User: The target is a HigA2-like helix-turn-helix domain-containing protein from Xanthomonadaceae.

Target sequence: MKTQNIYALFSSDPAEFNKQALKGKLGITLIQLIRANGWNQSAASEHLKVAQPRVSDLMRGKLDRFSIDALMELMFRAGYMFDYEFGFPDGEHAPPRLEMKLKKAML

Starting nanobody, numbered sequentially: EVKLVESGGGLVQPGGSLRLSCAASGRILYFIAMGWYRQTPGKQRDLVAGISAGGSTNYGDSVKGRFTISRDNTKNTVYLQMNSLKPEDTAVYYCAAVLFTVDSVDPNAYWGQGTQVTVSS

Predicted starting complex, target first:
């Protein structure tokens, strides 16, 4: 079932797809980080400095209640940062390179 | 496991209406988009309609103005209202979704098993 362009579901707007995919990616990453740290909702509330109902919304995937900015802020409060590299490769036909990695921040 | 189940297909006369439903179940965290494709024998699946998490819609040219996609986020369900049906709308209709599960950091595409729609006098 891979002969179809699944992106056709998105109004022919790659920006809309990319926005929704990023929001989902940030949300699941936060959930996985909370699980990896062994935090229950009370501990997550304490480390992320948000009320427990907000943590519950996150763990349930209620991402329409979060902006991308809010999700990134929670990543930072969890002790992570994005390492960011942008450049142009040699050669006039190669596309620009952008790389972003999530890494543990210096404590 | 993620499961998409279509319902509402059947036989209808030209000019009639049908409403398809697709219910998603499983360890679903976040839908990026849901929608409908259709397929006739010997052809690839064609887009019928799609709706993104942001509410943007897209329609195949042949169904614009006749079909309406809608979504109920509280039930993980997408609907296709099909009005003014024509014989050329006869096909198997497949629900499709792009979503994150609770166990994956990457989104995946999922397909239902299809429901037959037949428009015949």
């Amino acid at each position: 079932m891979k002969t179809q362009n699944i992106y056709a579901l998105f109004s022919s707007d790659p920006a809309e797809f990319n926005k929704q995919a990023l929001k989902g990616k940030l949300g699941i990453t936060l959930i996985q980080l909370i699980r990896a740290n062994g935090w229950n909702q009370s501990a997550a509330s304490e480390h992320l400095k948000v009320a427990q109902p907000r943590v519950s919304d996150l763990m349930r995937g209620k991402l329409d209640r979060f902006s991308i900015d809010a999700l990134m802020e929670l990543m930072f409060r969890a002790g992570y940062m994005f390492d960011y590299e942008f450049g142009f490769p040699d050669g006039e036909h190669a596309p620009p390179r952008l790389e972003m990695k999530l890494k543990k921040a210096m404590l | 496991e993620v499961k998409l189940v279509e319902s509402g297909g059947g036989l209808v006369q030209p000019g009639g209406s049908l409403r398809l439903s697709c219910a998603a179940s499983g360890r679903i965290l976040y839908f990026i988009a849901m929608g409908w494709y259709r397929q006739t024998p010997g052809k690839q699946r064609d887009l019928v309609a799609g709706i993104s998490a942001g509410g943007s819609t897209n329609y195949g040219d042949s169904v614009k103005g006749r079909f309406t996609i809608s979504r109920d986020n509280t039930k993980n369900t997408v609907y296709l209202q099909m009005n003014s049906l024509k014989p050329e709308d006869t096909a198997v209709y497949y629900c499709a979704a792009v979503l994150f599960t609770v166990d994956s950091v990457d989104p995946n595409a999922y397909w239902g098993q299809g429901t037959q729609v037949t428009v015949s006098s």

All structures and outcomes here come from computational predictions of the interface, not from measurements.

What does Ala53Val + Phe100Leu do to the binder?

Reply: This pair is expected to hurt. In CDR3, Phe100 lies against target Gly24, Lys25 and Ile28, while the smaller leucine keeps only Gly24. In CDR2, Val53 still meets target Gln20, but neighboring Ser52 loses its hydrogen bond to target Glu16. Either edit could be responsible.

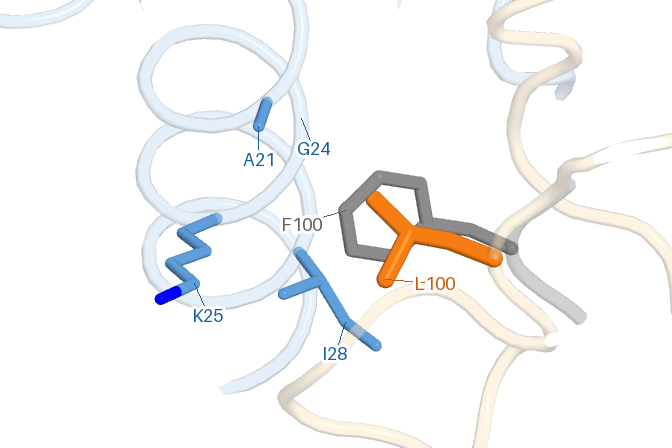
Phe100Leu with target Ala21, Gly24, Lys25 and Ile28, showing the old side chain in gray, the new in orange and the target in blue. Each close-up shows one of several predicted models, with close polar atoms joined by dashes; the discussion ignores those that don't recur across predictions.

User: What about Gly35Ile?

Reply: Predicted affinity is higher, and this variant becomes the template, the base for further edits. Gly35 in CDR1 only grazes target Leu9, whereas isoleucine rests against both Leu9 and Phe10, probably filling a hydrophobic gap. The pose shifts, bringing binder Ala33 onto target Phe17 and binder Val98 onto target Phe10, though framework Tyr37 loses a hydrogen bond.

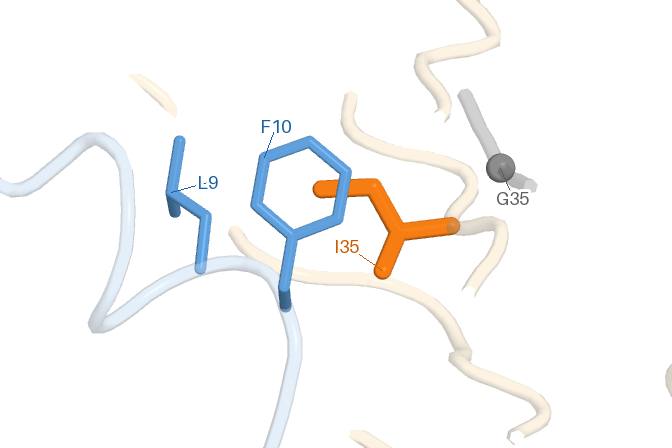
Gly35Ile with target Leu9 and Phe10.

User: And Ile35Leu?

Reply: It is expected to hurt. Leucine keeps target Leu9, but both it and binder Val98 lose target Phe10. Since the two side chains are the same size, shape seems to decide whether that ring is reached.

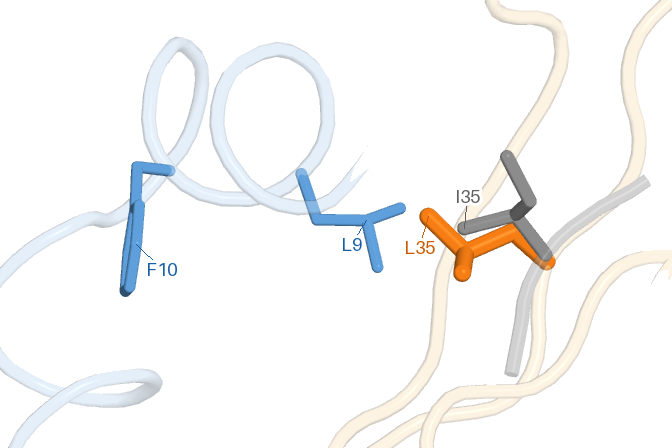
Ile35Leu beside target Leu9 and Phe10.

User: How does Ser56Ile fare?

Reply: Predicted affinity is lower. This CDR2 serine only brushes target Glu16, while isoleucine presses against it. The pose shifts, and binder Asn58 leaves target Ser12. A nonpolar group may be a poor neighbor for the charged glutamate.

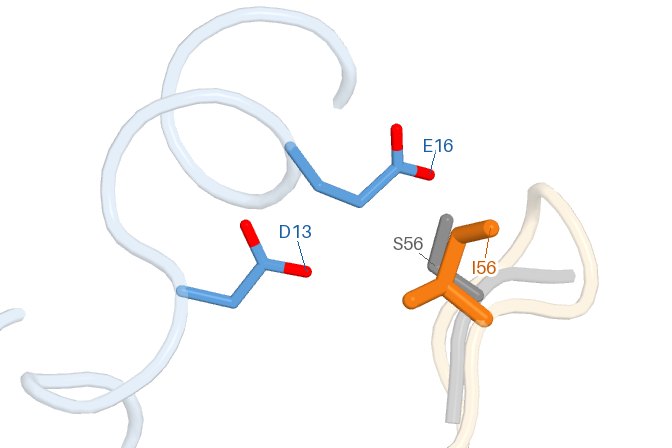
Ser56Ile with target Asp13 and Glu16.

User: What about Phe100Tyr + Ser104Met?

Reply: Together they are expected to hurt. Tyrosine adds a hydrogen bond to the backbone of target Lys25 but gives up target Ala21, which Phe100 touches in the template. Residue 104 remains at the fringe of target Ile28. Burying a hydroxyl may cost more than the bond returns, though neither edit is isolated.

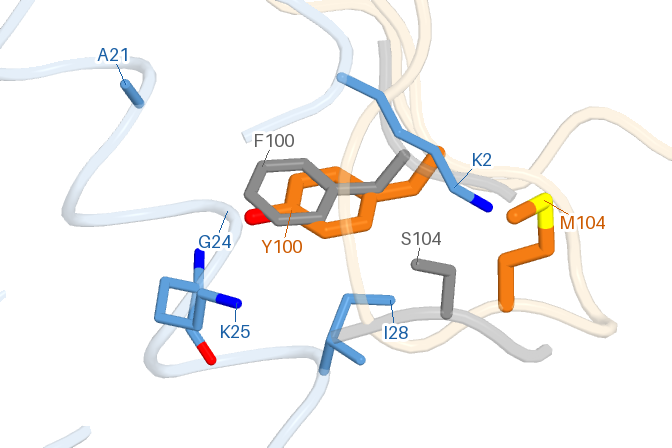
Phe100Tyr + Ser104Met with target Ala21, Gly24, Lys25 and Ile28.

User: And Val102Ile?

Reply: Predicted affinity is about the same, so the template stays. Both CDR3 side chains only skim target Gln32 and Arg35, and the extra carbon adds just a glancing contact with target Ile28.

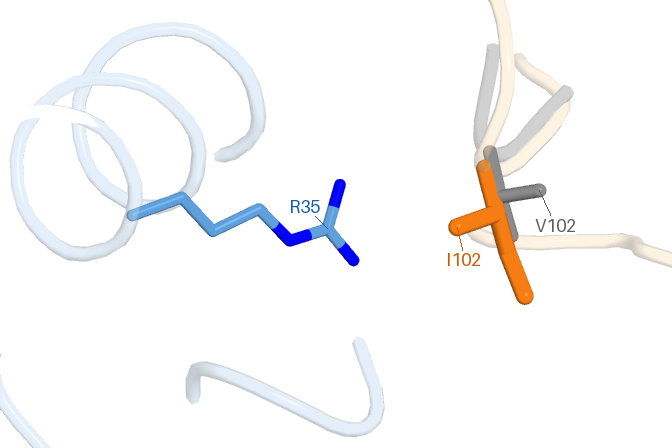
Val102Ile near target Arg35.

User: What does Ile32Phe do?

Reply: It is expected to hurt badly. Ile32 in CDR1 nestles against Phe17, Gln20 and Ala21 on a target helix. The ring may be too bulky for that space, but the variant cannot be placed reliably, so its contacts are unknown.

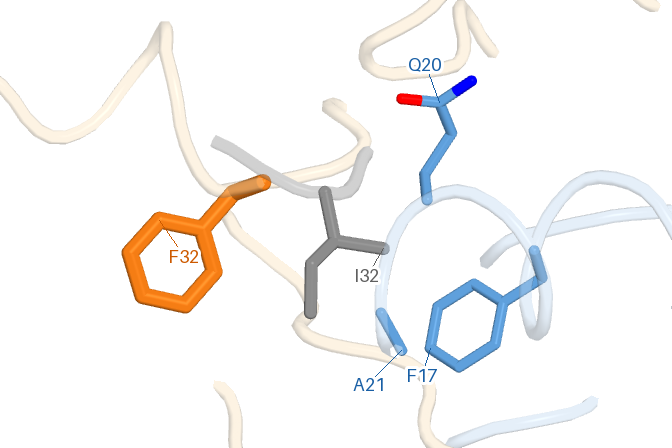
Ile32Phe laid onto the template's pose, with target Phe17, Gln20 and Ala21.

User: How about Leu29Phe + Ala97Ile?

Reply: This pair is expected to help, and both edits enter the template. Leu29 in CDR1 touches target Ile28, Ile31 and Gly61; phenylalanine keeps these and adds Gly27 and Leu63. Ile97 in CDR3 makes no lasting target contact. Fuller coverage of a hydrophobic patch by the ring is a plausible explanation, although the edits are not separated.

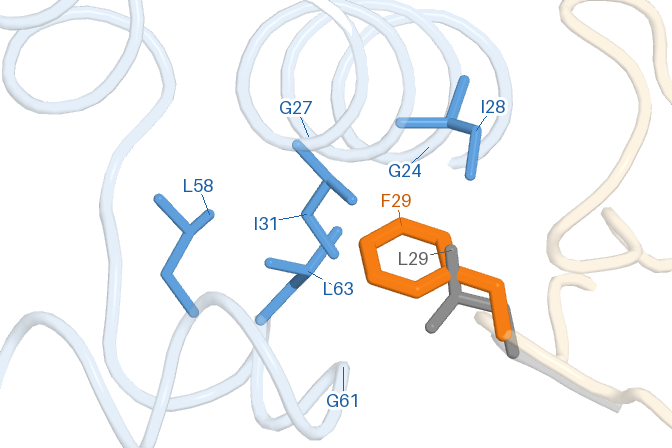
Leu29Phe with target Gly27, Ile28, Ile31, Gly61 and Leu63.

User: And Ser104Asp?

Reply: Little change in affinity is predicted, and serine stays. Either residue hardly reaches target Ile28, so the added charge probably faces solvent.

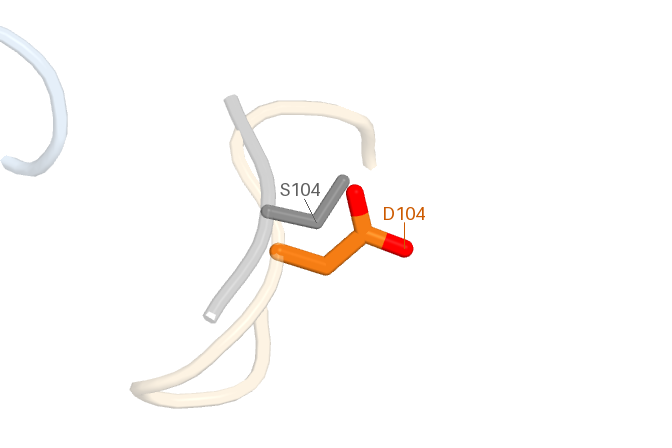
Ser104Asp, with no target residue close enough to draw.

User: What about Phe29Leu + Val105Ile?

Reply: Predicted affinity is far lower. Leucine gives up target Gly27 and Leu63. In CDR3, Ile105 keeps the backbone hydrogen bond to target Lys25 but loses valine's contact with target Ile28. Both edits thin the nonpolar packing, so both may contribute.

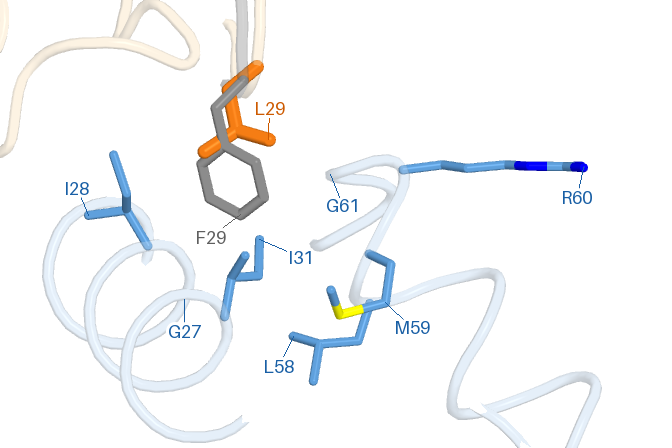
Phe29Leu with target Gly27, Ile28, Ile31 and Gly61.

User: How does Tyr30Ser fare?

Reply: This edit is expected to hurt greatly. Tyr30 in CDR1 hydrogen-bonds to target Gln20 and lies against target Gly24 and Leu63. Serine is probably too short for either role, though the prediction gives no dependable arrangement to inspect.

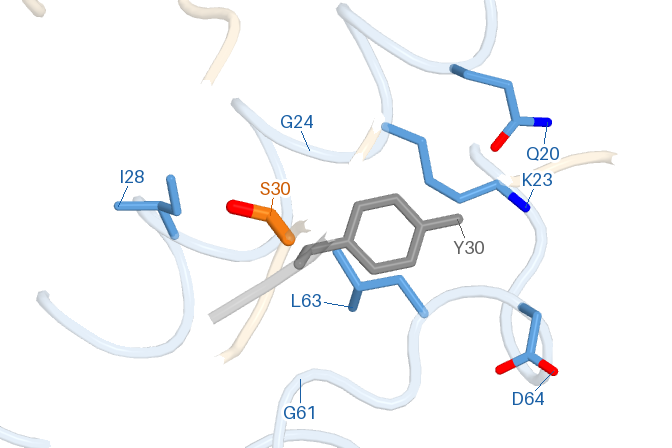
Tyr30Ser with target Gln20, Lys23, Gly24 and Leu63.

User: And Phe31Ile + Ile97Ala?

Reply: Predicted affinity is higher, making this the new template. Neither position 31 in CDR1 nor 97 in CDR3 holds a consistent target contact, before or after. Elsewhere, the backbone of binder Val102 gains a hydrogen bond to target Gln32, while binder Phe100 leaves target Ala21. The loops may settle differently, but direct contacts do not explain the gain.

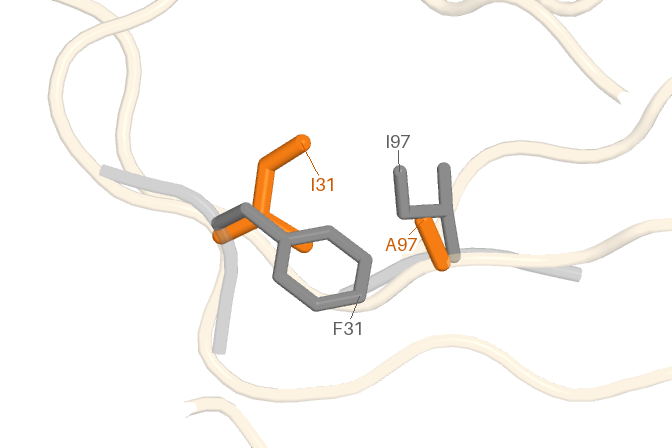
Phe31Ile + Ile97Ala, with no target residue close enough to draw.

User: What does Phe29Tyr + Ala109Leu do?

Reply: It is expected to make little difference, so the template is kept. Tyrosine hydrogen-bonds to the backbone of target Gly27 and Leu58 but loses Leu63, and binder Val102 loses its bond to target Gln32. Residue 109 in CDR3 touches target Ile6 either way. The gains and losses may cancel.

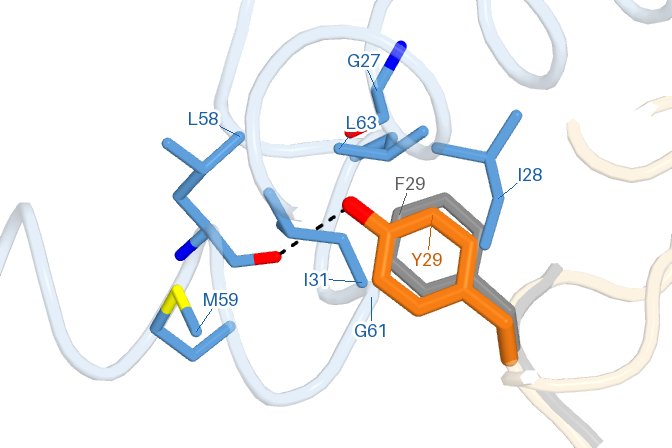
Phe29Tyr with target Gly27, Ile28, Ile31, Leu58 and Leu63.

User: How about Val98Trp + Thr101Val?

Reply: Lower affinity is predicted for this CDR3 pair. Val98 sits among target Tyr7, Phe10 and Phe17, and tryptophan trades Phe10 for Ile6. Residue 101 stays marginal, while the bond from binder Val102 to target Gln32 disappears. The large ring may fit the aromatic cluster poorly, but it is not tested alone.

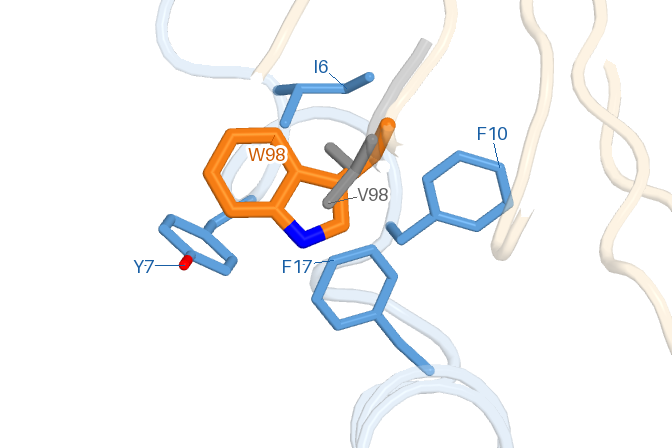
Val98Trp with target Ile6, Tyr7, Phe10 and Phe17.

User: And Ile35Trp?

Reply: Predicted affinity is essentially unchanged, and isoleucine stays. Tryptophan retains target Leu9 and Phe10, adding Phe17 and a hydrogen bond to the Leu9 backbone. Reaching Phe10, which glycine and leucine miss, seems to matter more than further contacts.

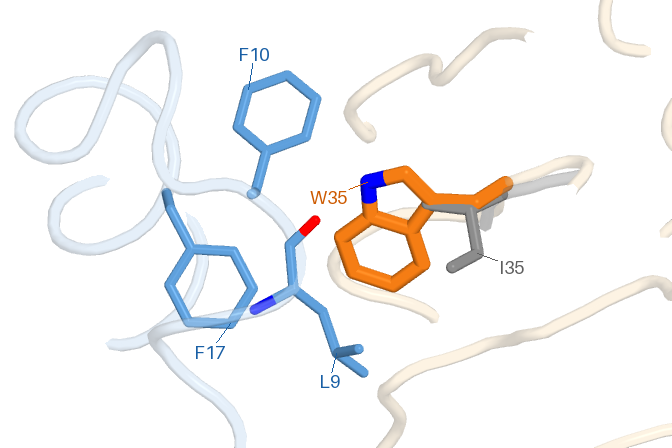
Ile35Trp with target Leu9, Phe10 and Phe17.

User: What about Ala53Leu?

Reply: It is expected to hurt severely. Alanine fits against target Gln20, whereas leucine only grazes Gln20 and Asp64. Binder Ser52 loses its hydrogen bond to target Glu16, as does binder Val102 to target Gln32. The Ser52 bond also vanishes in the Val53 variant, suggesting that bulk here pushes CDR2 off the helix.

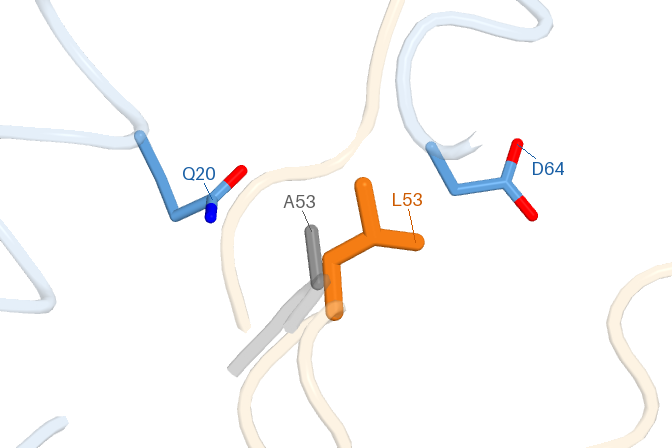
Ala53Leu with target Gln20 and Asp64.

User: How does Ile32Leu + Asp106Leu fare?

Reply: Predicted affinity is lower. Leu32 keeps the same partners as isoleucine, but Leu106 in CDR3 cannot form aspartate's salt bridge with target Lys25. The backbone hydrogen bonds from binder Val102 and Val105 go too. Losing the charge pair is a likely cause, though Leu32 may contribute.

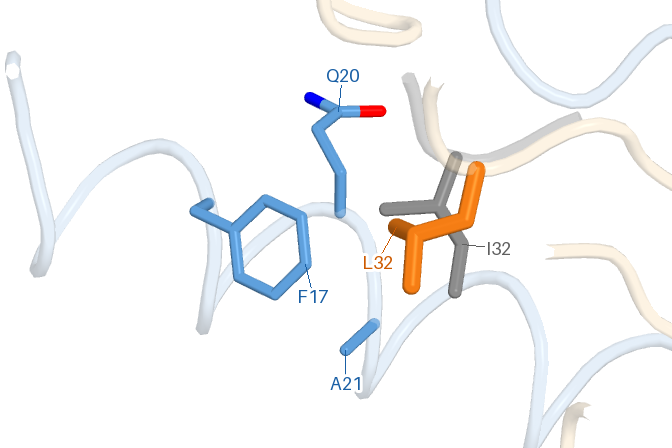
Ile32Leu with target Phe17, Gln20 and Ala21.

User: And Phe29Leu + Gly54Asn?

Reply: This variant has far lower predicted affinity. Leucine again loses target Gly27 and Leu63. In CDR2, Asn54 hydrogen-bonds to target Glu16, which glycine scarcely reaches, but binder Ser52 loses its own bond there. One polar contact thus replaces another while packing at 29 shrinks, and the effects cannot be separated.

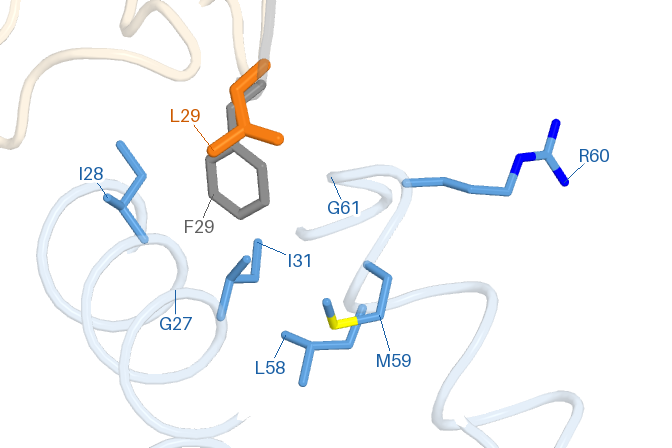
Phe29Leu beside target Gly27, Ile28, Ile31 and Gly61.

User: Which design ranks highest overall?

Reply: The template carrying Leu29Phe + Phe31Ile + Gly35Ile: EVKLVESGGGLVQPGGSLRLSCAASGRIFYIIAMIWYRQTPGKQRDLVAGISAGGSTNYGDSVKGRFTISRDNTKNTVYLQMNSLKPEDTAVYYCAAVLFTVDSVDPNAYWGQGTQVTVSS

Its predicted affinity is far higher than the starting nanobody's, and its interface is modelled with confidence.

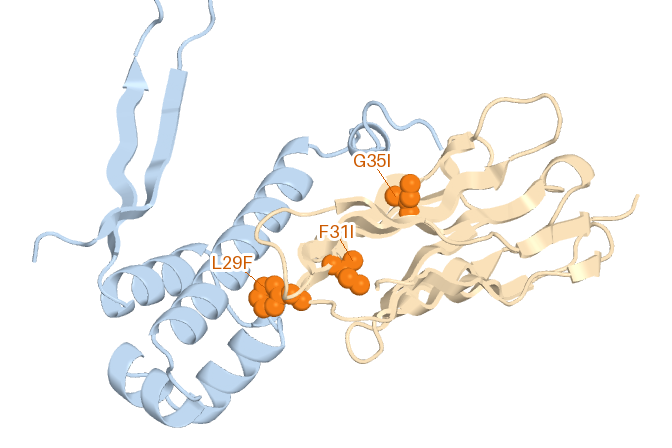
The whole final complex, with the target pale blue, the binder pale orange and side chains that differ from the start as orange spheres.

User: What does this target want from a binder?

Reply: The predictions favor covering two hydrophobic patches. Target Leu9 and Phe10 suit a side chain at binder position 35 that reaches both, either isoleucine or tryptophan. The patch around target Ile28, Ile31 and Leu63 appears to prefer an aromatic ring at binder position 29, although that position always changes alongside another.

Along the target helix between them, the predictions favor keeping binder Tyr30, Ile32 and a small Ala53, with Ser52 bonded to target Glu16. Paired edits also point, less firmly, to binder Val98, Phe100 and an acidic residue at 106 facing target Lys25.

They disfavor extra bulk at binder positions 32 and 53, a short side chain at 30, leucine at 35 and isoleucine at 56. The peripheral side chains at 102 and 104 tolerate modest edits but offer no predicted gain.